The target is a proteinase inhibitor I42 chagasin domain-containing protein from a marine sediment metagenome.

Target sequence, possibly a single domain of the protein: MDDFRKEQQHISQEVEVAVDGSLTLTMYSNPTEGRQWSEAQISDQTVLQQTDHKLVMPKPERPPPPGTAGQEVWTFKALKEGMSTISMEYIHTYTWEGKEPMRTFVLTVTVK

Starting nanobody binder, numbered sequentially along the chain: EVQLVESGGGLVQAGGSLRLSCVASGISLDDFAIAWYRQPPGNERDWVATILYEDPYYADSVKGRFTVSRDNAKNTLYLQMNSLEPEDTATYYCWDFGRRIWGQGTLVTVSS

Predicted complex (target, then binder):
């Protein structure tokens, strides 16, 4: 008997950014499979501010094959010295038991 | 400003058909990945279908029964739902992946 519940993948990374600097986060995203990243959660918005979040898909001069991935791109501005985390989840929103989210991502940002 | 407005929901008997509309304002639909999602009562939103440029993609549970299409002249996305089943009962939403906006939803109730 197979248990189809798998361990959730957790990815943690760390980065340093100068005050008044910018940070760009680019993540694989595939709307043709009904998947998307959640809104970013910022632990200290006095230190770090989200300025943009968009989906970037390949140019459509020929239709991409099914399952063609795009990228979700976030942009952040470092406001003052300190630390903040950015976290988000890659969601596959089936209602069957045992599986959500598919992935989690946490970025620890140190602003100096 | 960008808005998505769904319409066409209602009460229908099992085996019946219904066509939903999603009218966009402030954007052109032909430039985006636009999707239908649905939220069954007491459950989370589930992906139904995505149209990316001119290519449709479907969740397995609706393949062969639902058809997503677009009318660029009316800036409108459609969901044709045939062979409806009670488990299709949900509030149906449009989602614009590029702008990350939802419509208000339209309720579909399928009775046995």
């Amino acid at each position: 008997m197979d248990d189809f519940r798998k361990e959730q993948q957790h990815i943690s990374q760390e980065v340093e950014v100068a005050v008044d600097g910018s940070l760009t986060l680019t993540m694989y995203s595939n709307p043709t499979e009904g998947r998307q990243w959640s809104e970013a959660q910022i632990s200290d918005q006095t230190v770090l501010q989200q300025t943009d979040h968009k989906l970037v898909m390949p140019k459509p001069e020929r239709p991409p094959p099914p399952g063609t991935a795009g990228q979700e791109v976030w942009t952040f501005k470092a406001l003052k010295e300190g630390m903040s985390t950015i976290s988000m989840e890659y969601i596959h929103t089936y209602t069957w038991e045992g599986k959500e989210p598919m992935r989690t991502f946490v970025l620890t940002v140190t602003v100096k | 400003e960008v808005q998505l407005v769904e319409s066409g929901g209602g009460l229908v008997q099992a085996g019946g058909s219904l066509r939903l509309s999603c009218v966009a304002s402030g954007i052109s639909l032909d430039d985006f990945a636009i999707a239908w999602y649905r939220q069954p009562p007491g459950n989370e939103r589930d992906w139904v279908a995505t149209i990316l440029y001119e290519d449709p993609y479907y969740a397995d549970s609706v393949k062969g029964r639902f058809t997503v299409s677009r009318d660029n002249a009316k800036n409108t996305l459609y969901l044709q739902m045939n062979s409806l089943e009670p488990e299709d009962t949900a509030t149906y939403y449009c989602w614009d992946f590029g702008r990350r906006i939802w419509g208000q939803g339209t309720l579909v109730t399928v009775s046995s």

All structures, and every shift in binding described here, are computational predictions that no measurement has confirmed.

Trial 1 introduces A33W in CDR1 and G98Y in CDR3, and the model finds the binder less likely to bind. Neither the starting design nor this variant can be placed on the target with confidence, so no contacts explain why two added aromatic rings fail to help. The starting design remains the incumbent, the best design so far.

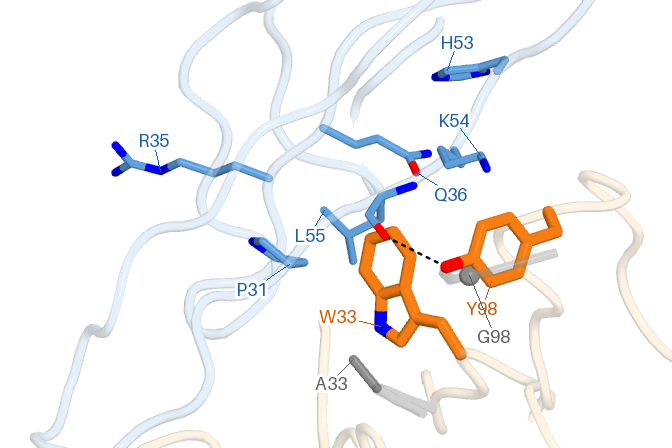
Binder changes A33W and G98Y near target P31, Q36 and L55, with old side chains in gray, new ones in orange and target residues in blue. In every panel, a dashed line is a polar contact in that particular model; only those that persist from model to model count as bonds in the text.

Trial 2 makes the single change T50F in CDR2, which lowers the predicted likelihood of binding. A small side chain capable of hydrogen bonding gives way to a bulky nonpolar ring. The binder still has no reliable orientation, and the cause of the decline is unknown.

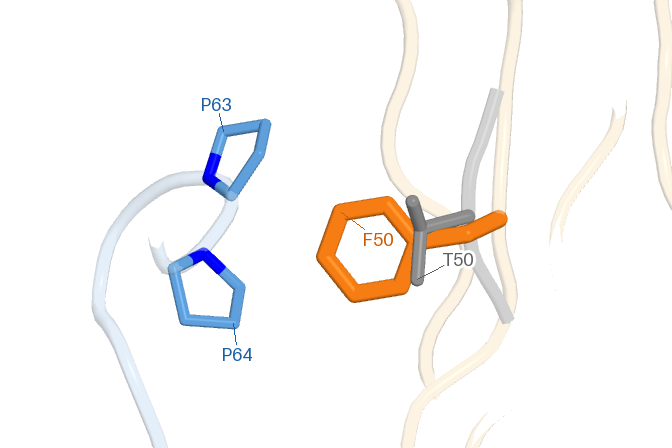
Binder change T50F near target P63 and P64, with the old binder laid onto the new pose.

In trial 3, T50L and Y57L together leave the nanobody less likely to bind, by the model. Both CDR2 positions lose a hydroxyl group, and position 57 also loses its ring. With no dependable complex to inspect, the effect cannot be assigned to either leucine.

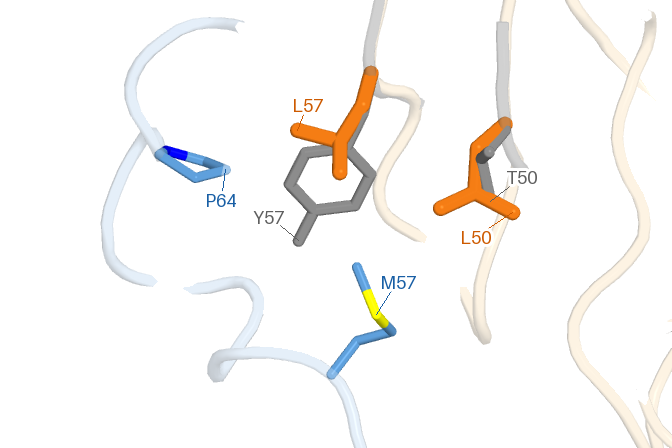
Binder changes T50L and Y57L near target M57 and P64, with the old binder laid onto the new pose.

Trial 4 pairs Y53L with F97I, and binding is predicted to be less likely. Aliphatic side chains replace an aromatic residue in each of CDR2 and CDR3. The placement stays uncertain, so no particular lost contact can be identified.

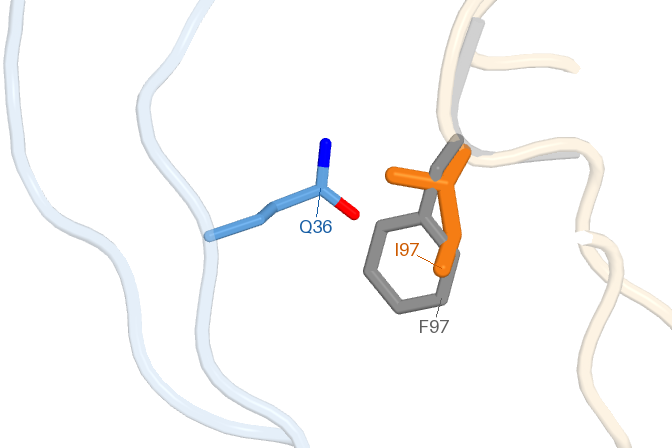
Binder change F97I near target Q36, with the old binder laid onto the new pose.

Trial 5 combines T50R and D55T, for a design that the model considers less likely to bind than the incumbent. CDR2 gains a positive charge and loses a negative one, but this shift does not settle the binder at any site.

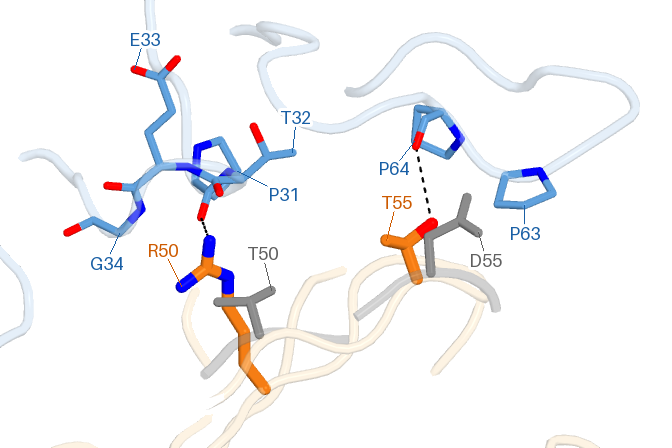
Binder changes T50R and D55T near target P31, T32, E33 and P64.

With Y53K and G98Y in trial 6, the computed likelihood of binding falls. The pair removes a tyrosine from CDR2 and adds one to CDR3. No trustworthy binding mode emerges, and the two contributions cannot be separated.

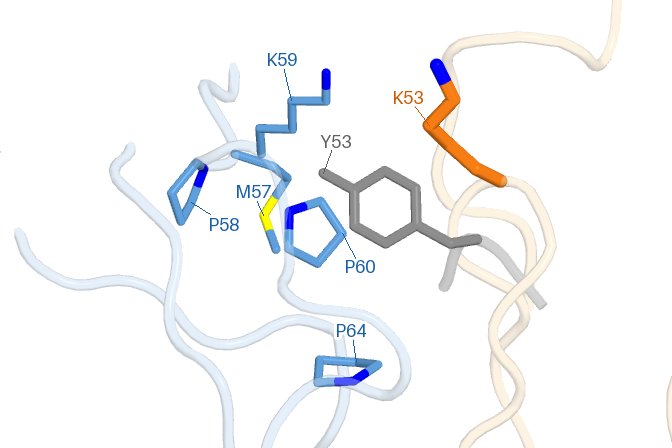
Binder change Y53K near target M57, P58, K59 and P60.

Trial 7 tests T50N with Y53N, and the variant is less likely to bind in the model. Asparagine can both donate and accept hydrogen bonds, yet the complex remains too poorly defined to show partners for either new amide.

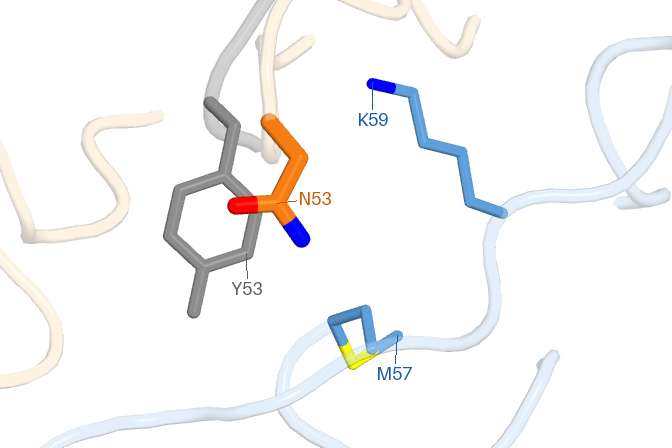
Binder change Y53N near target M57 and K59, with the old binder laid onto the new pose.

F97L, the only change in trial 8, makes binding less likely by prediction. Leucine keeps this CDR3 position hydrophobic but lacks the flat face of phenylalanine. That hints at a preference for the ring, although there is no credible pose in which to check it. The starting design is still the incumbent.

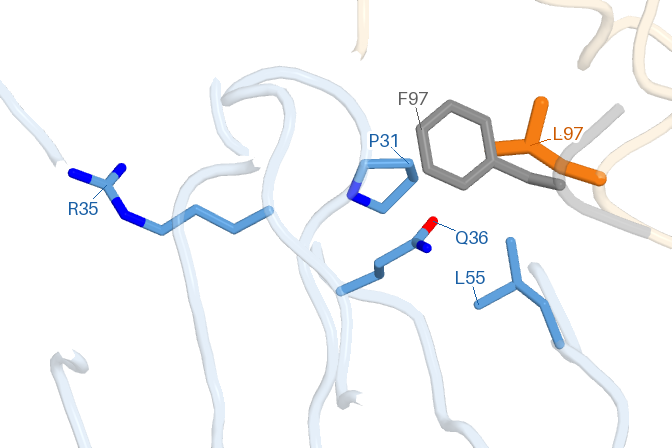
Binder change F97L near target P31, R35, Q36 and L55.

Trial 9 brings together L52Y in CDR2 and W95Y in CDR3, and the model rates the result far more likely to bind. A defined complex now appears. Binder Y52 lies against target M57, P60 and T68 and hydrogen-bonds to the backbone of target P58. Binder Y95 both rests on target Q36 and hydrogen-bonds to it.

Tyrosine plausibly suits both sites because it offers a ring for packing and a hydroxyl for polar partners. Position 52 faces a proline-rich loop, and proline rings tend to pack well against aromatic faces. This trial does not divide the credit between the changes, and both are carried forward in the new incumbent.

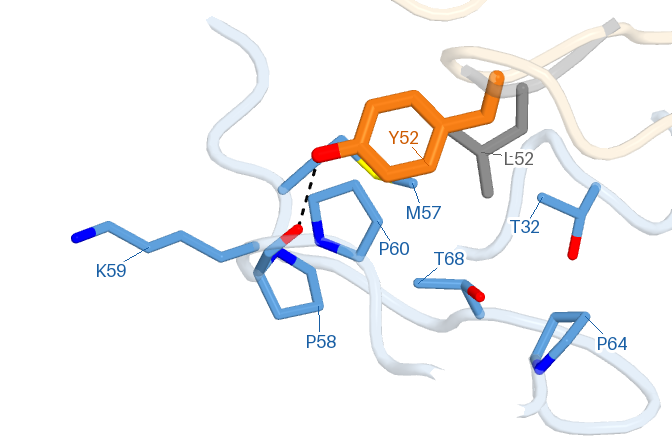
Binder change L52Y among target M57, P58, P60 and T68.

Trial 10 applies Y52I, and the design becomes far less likely to bind, according to the model. The tyrosine had packed with target M57, P60 and T68 and bonded to the P58 backbone, whereas the isoleucine variant has no reliable pose at all. Hydrophobicity alone appears insufficient here, probably because a short, branched side chain supplies neither the reach nor the hydrogen bond.

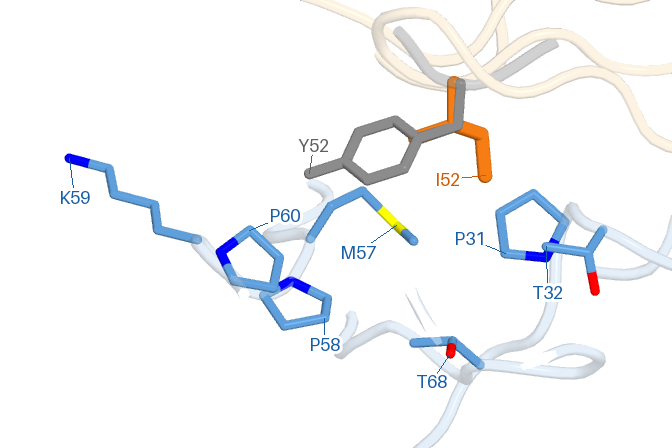
Binder change Y52I near target M57, P58, P60 and T68.

After D55Y in trial 11, the binder is predicted to be about as likely to bind as before. The CDR2 aspartate forms a salt bridge with target R62 and touches target P64. The tyrosine instead hydrogen-bonds to R62 and packs along P60, R62 and P64. Broader packing seems to offset the lost charge pair without bettering it, and the incumbent keeps D55.

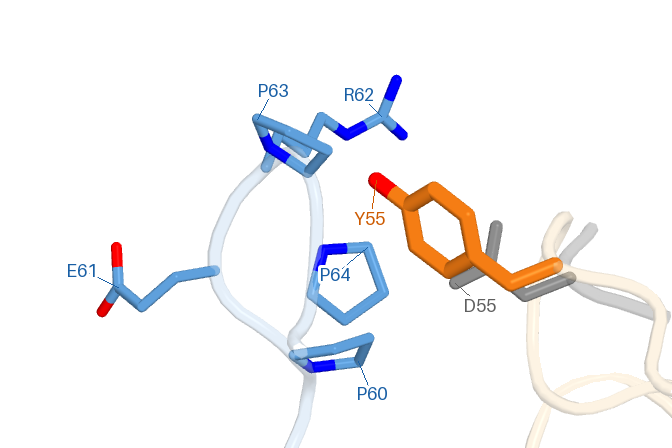
Binder change D55Y beside target P60, R62 and P64.

Trial 12 introduces G98K alone, which the model finds far less likely to bind. The glycine only grazes target L55, yet with lysine in its place the binder can no longer be positioned confidently. So marginal a contact does not explain the drop. Losing glycine's backbone freedom may disturb CDR3, but this is conjecture.

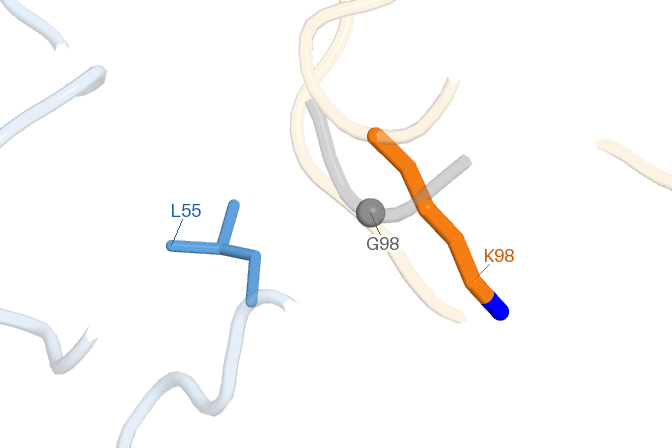
Binder change G98K near target L55.

Trial 13 combines A33L with G98K, and the predicted likelihood of binding rises above the incumbent's. Binder A33 touches only target P31, while the longer leucine reaches both P31 and M57. Binder K98, like the glycine before it, makes just glancing contact with target L55.

Comparison with trial 12 isolates A33L as the change that rescues the lysine variant, presumably by filling nonpolar space between two target loops. Since A33L is not tested alone, it is unclear whether K98 contributes or is merely tolerated. Both changes pass into the new incumbent.

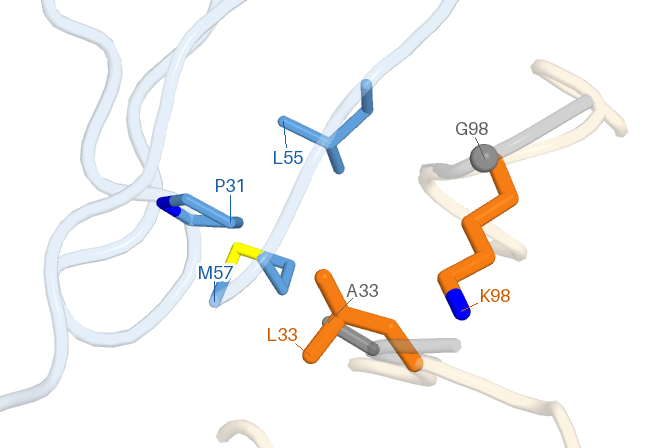
Binder changes A33L and G98K near target P31, L55 and M57.

Trial 14 makes the changes Y52L and F97I, and binding becomes far less likely in the model. In the incumbent, binder Y52 packs with target M57 and T68 and bonds to the P58 backbone, while binder F97 covers target P31, G34 and Q36. Without these two rings, no dependable complex forms. The decline agrees with the aliphatic replacements in trials 8 and 10, though the share of each change is unresolved.

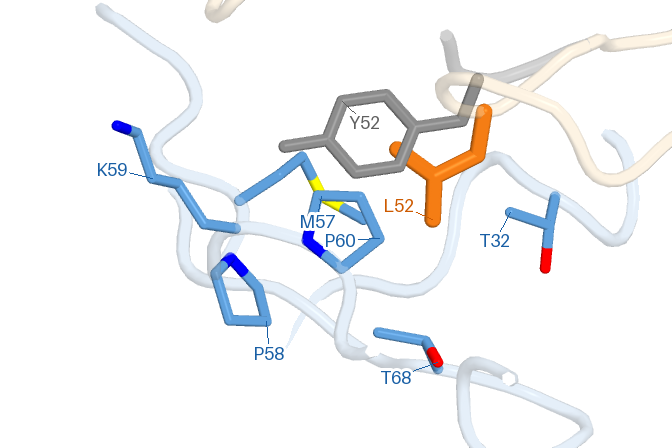
Binder change Y52L near target M57, P58, P60 and T68.

Y52W and E54K, tested together in trial 15, give a design predicted to be far less likely to bind. The tryptophan packs against target M57, P58 and P64, but lacks the tyrosine's backbone hydrogen bond and its contact with target T68. Binder E54 had brushed target R62, and the lysine has no consistent partner. Elsewhere, binder D55 loses its salt bridge to R62, and binder Y57 loses both its packing on target G67 and its hydrogen bond to T68.

The larger ring may push CDR2 out of register, or the new positive charge may be unwelcome near the target arginine. The trial cannot distinguish these explanations.

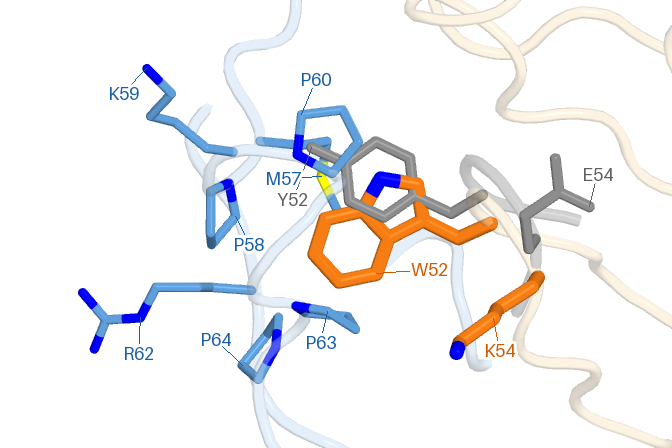
Binder changes Y52W and E54K near target M57, P58, P60, R62 and P64.

Trial 16 places L29D in CDR1, and the model judges the binder more likely to bind. Neither side chain makes lasting contact with the target. The one gain is at binder Y52, which recovers the packing on target P60 that was absent from the trial 13 design. The effect therefore looks indirect, perhaps through the conformation of CDR1, and the contacts do not establish a mechanism. This variant becomes the incumbent.

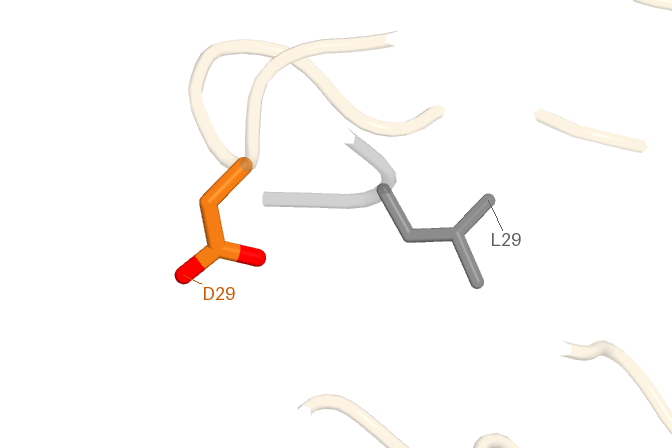
Binder change L29D, with the old binder laid onto the new pose and no target residue close enough to be drawn.

In trial 17, Y52V and Y57L render the design far less likely to bind, by the model. In the incumbent, binder Y52 holds target M57, P58, P60 and T68, and binder Y57 lies against target T32, P66 and G67 while hydrogen-bonding to T68. The variant has no well-defined placement. Removing both tyrosines probably releases the proline-rich loop, but because position 52 is already known to be sensitive, the separate cost of Y57L is uncertain.

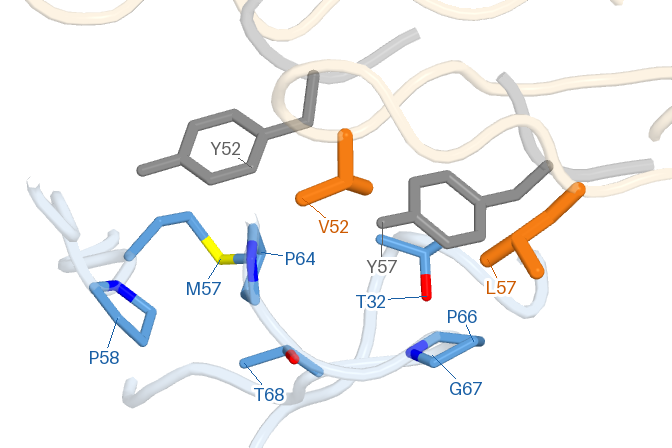
Binder changes Y52V and Y57L near target T32, M57, P58, P66, G67 and T68.

Trial 18 tests D55F, which leaves the computed likelihood of binding essentially unchanged. The aspartate's salt bridge to target R62 and contact with P64 are exchanged for packing on target P60, R62 and P64. Together with trial 11, this suggests that the site accepts either an acid that pairs with the arginine or a ring that lies along it, with no need for a hydroxyl. The incumbent retains D55.

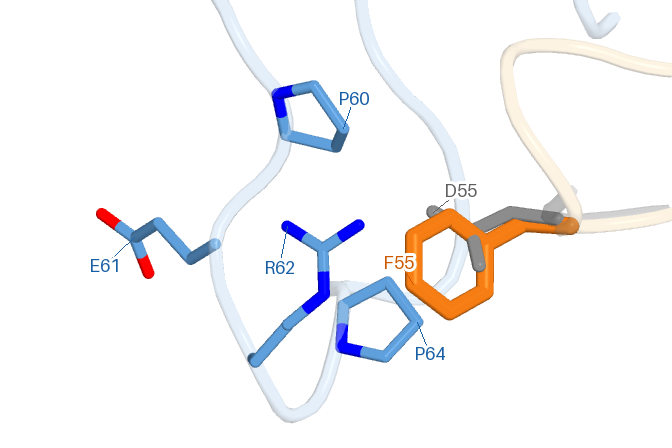
Binder change D55F beside target P60, R62 and P64.

Trial 19 joins Y53G to Y95W, and the nanobody is predicted to be far less likely to bind. Binder Y53 rests on target P60, which glycine scarcely reaches. Tryptophan at binder position 95 keeps a hydrogen bond to target Q36 but loses the tyrosine's packing there. Binder F97 also slips off target G34, and a new contact between binder W47 and target T93 evidently does not compensate. Poorer packing at both sites is a reasonable reading, although neither change is isolated, and both are discarded.

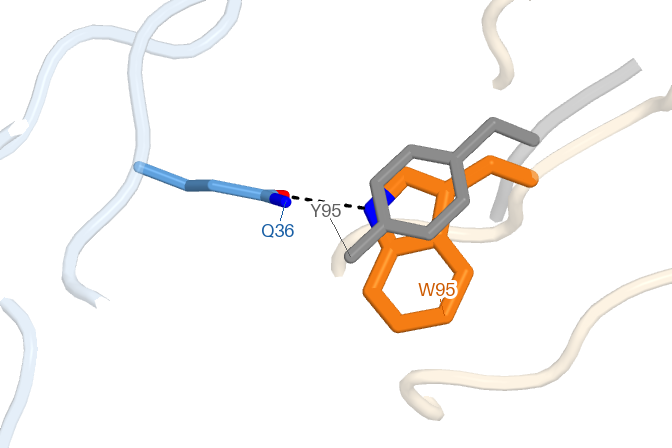
Binder change Y95W beside target Q36.

The best design overall is the incumbent from trial 16, which carries L29D, A33L, L52Y, W95Y and G98K. By the model, it is far more likely to bind than the starting design, with moderate confidence in its interface.

Its sequence is: EVQLVESGGGLVQAGGSLRLSCVASGISDDDFLIAWYRQPPGNERDWVATIYYEDPYYADSVKGRFTVSRDNAKNTLYLQMNSLEPEDTATYYCYDFKRRIWGQGTLVTVSS

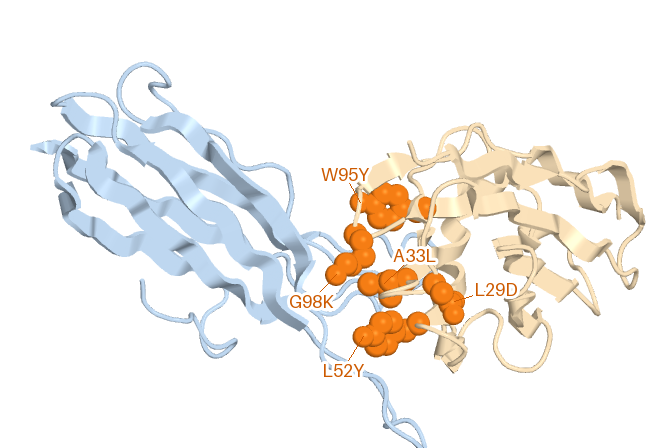
The whole final complex, with the target in pale blue, the binder in pale orange and the side chains that differ from the start as orange spheres.

The predictions favor a binder that meets the target's proline-rich loop, from M57 to T68, with aromatic side chains. The clearest case is tyrosine at binder position 52, which combines packing with a hydrogen bond to the target P58 backbone. Binder Y53 and Y57 extend this surface to target P60, P66, G67 and T68, although they are only ever changed alongside other residues. Binder position 55, opposite target R62, does about equally well with aspartate, tyrosine or phenylalanine.

Around target P31 to Q36, the model favors leucine at binder position 33, bridging target P31 and M57, with binder Y95 and F97 against target Q36. Binder T50 and Y37 hydrogen-bond to the target backbone at P31 and G34, respectively. Away from the interface, aspartate is preferred to leucine at binder position 29.

Other contacts in the modelled complex are untested. Binder R100 forms salt bridges with target E39 and E72, bonds to the target W37 backbone and packs on target H53. In the binder framework, W47 covers target T32 to G34, R45 and W47 make backbone hydrogen bonds with target T93, and D46 and S61 touch target W96.

The predictions argue against aliphatic residues at binder positions 52 and 97, against replacing T50 with a bulky ring, and against K98 without L33. They also disfavor the pairs Y52W with E54K and Y53G with Y95W, in which a larger ring is accompanied by the loss of neighboring contacts.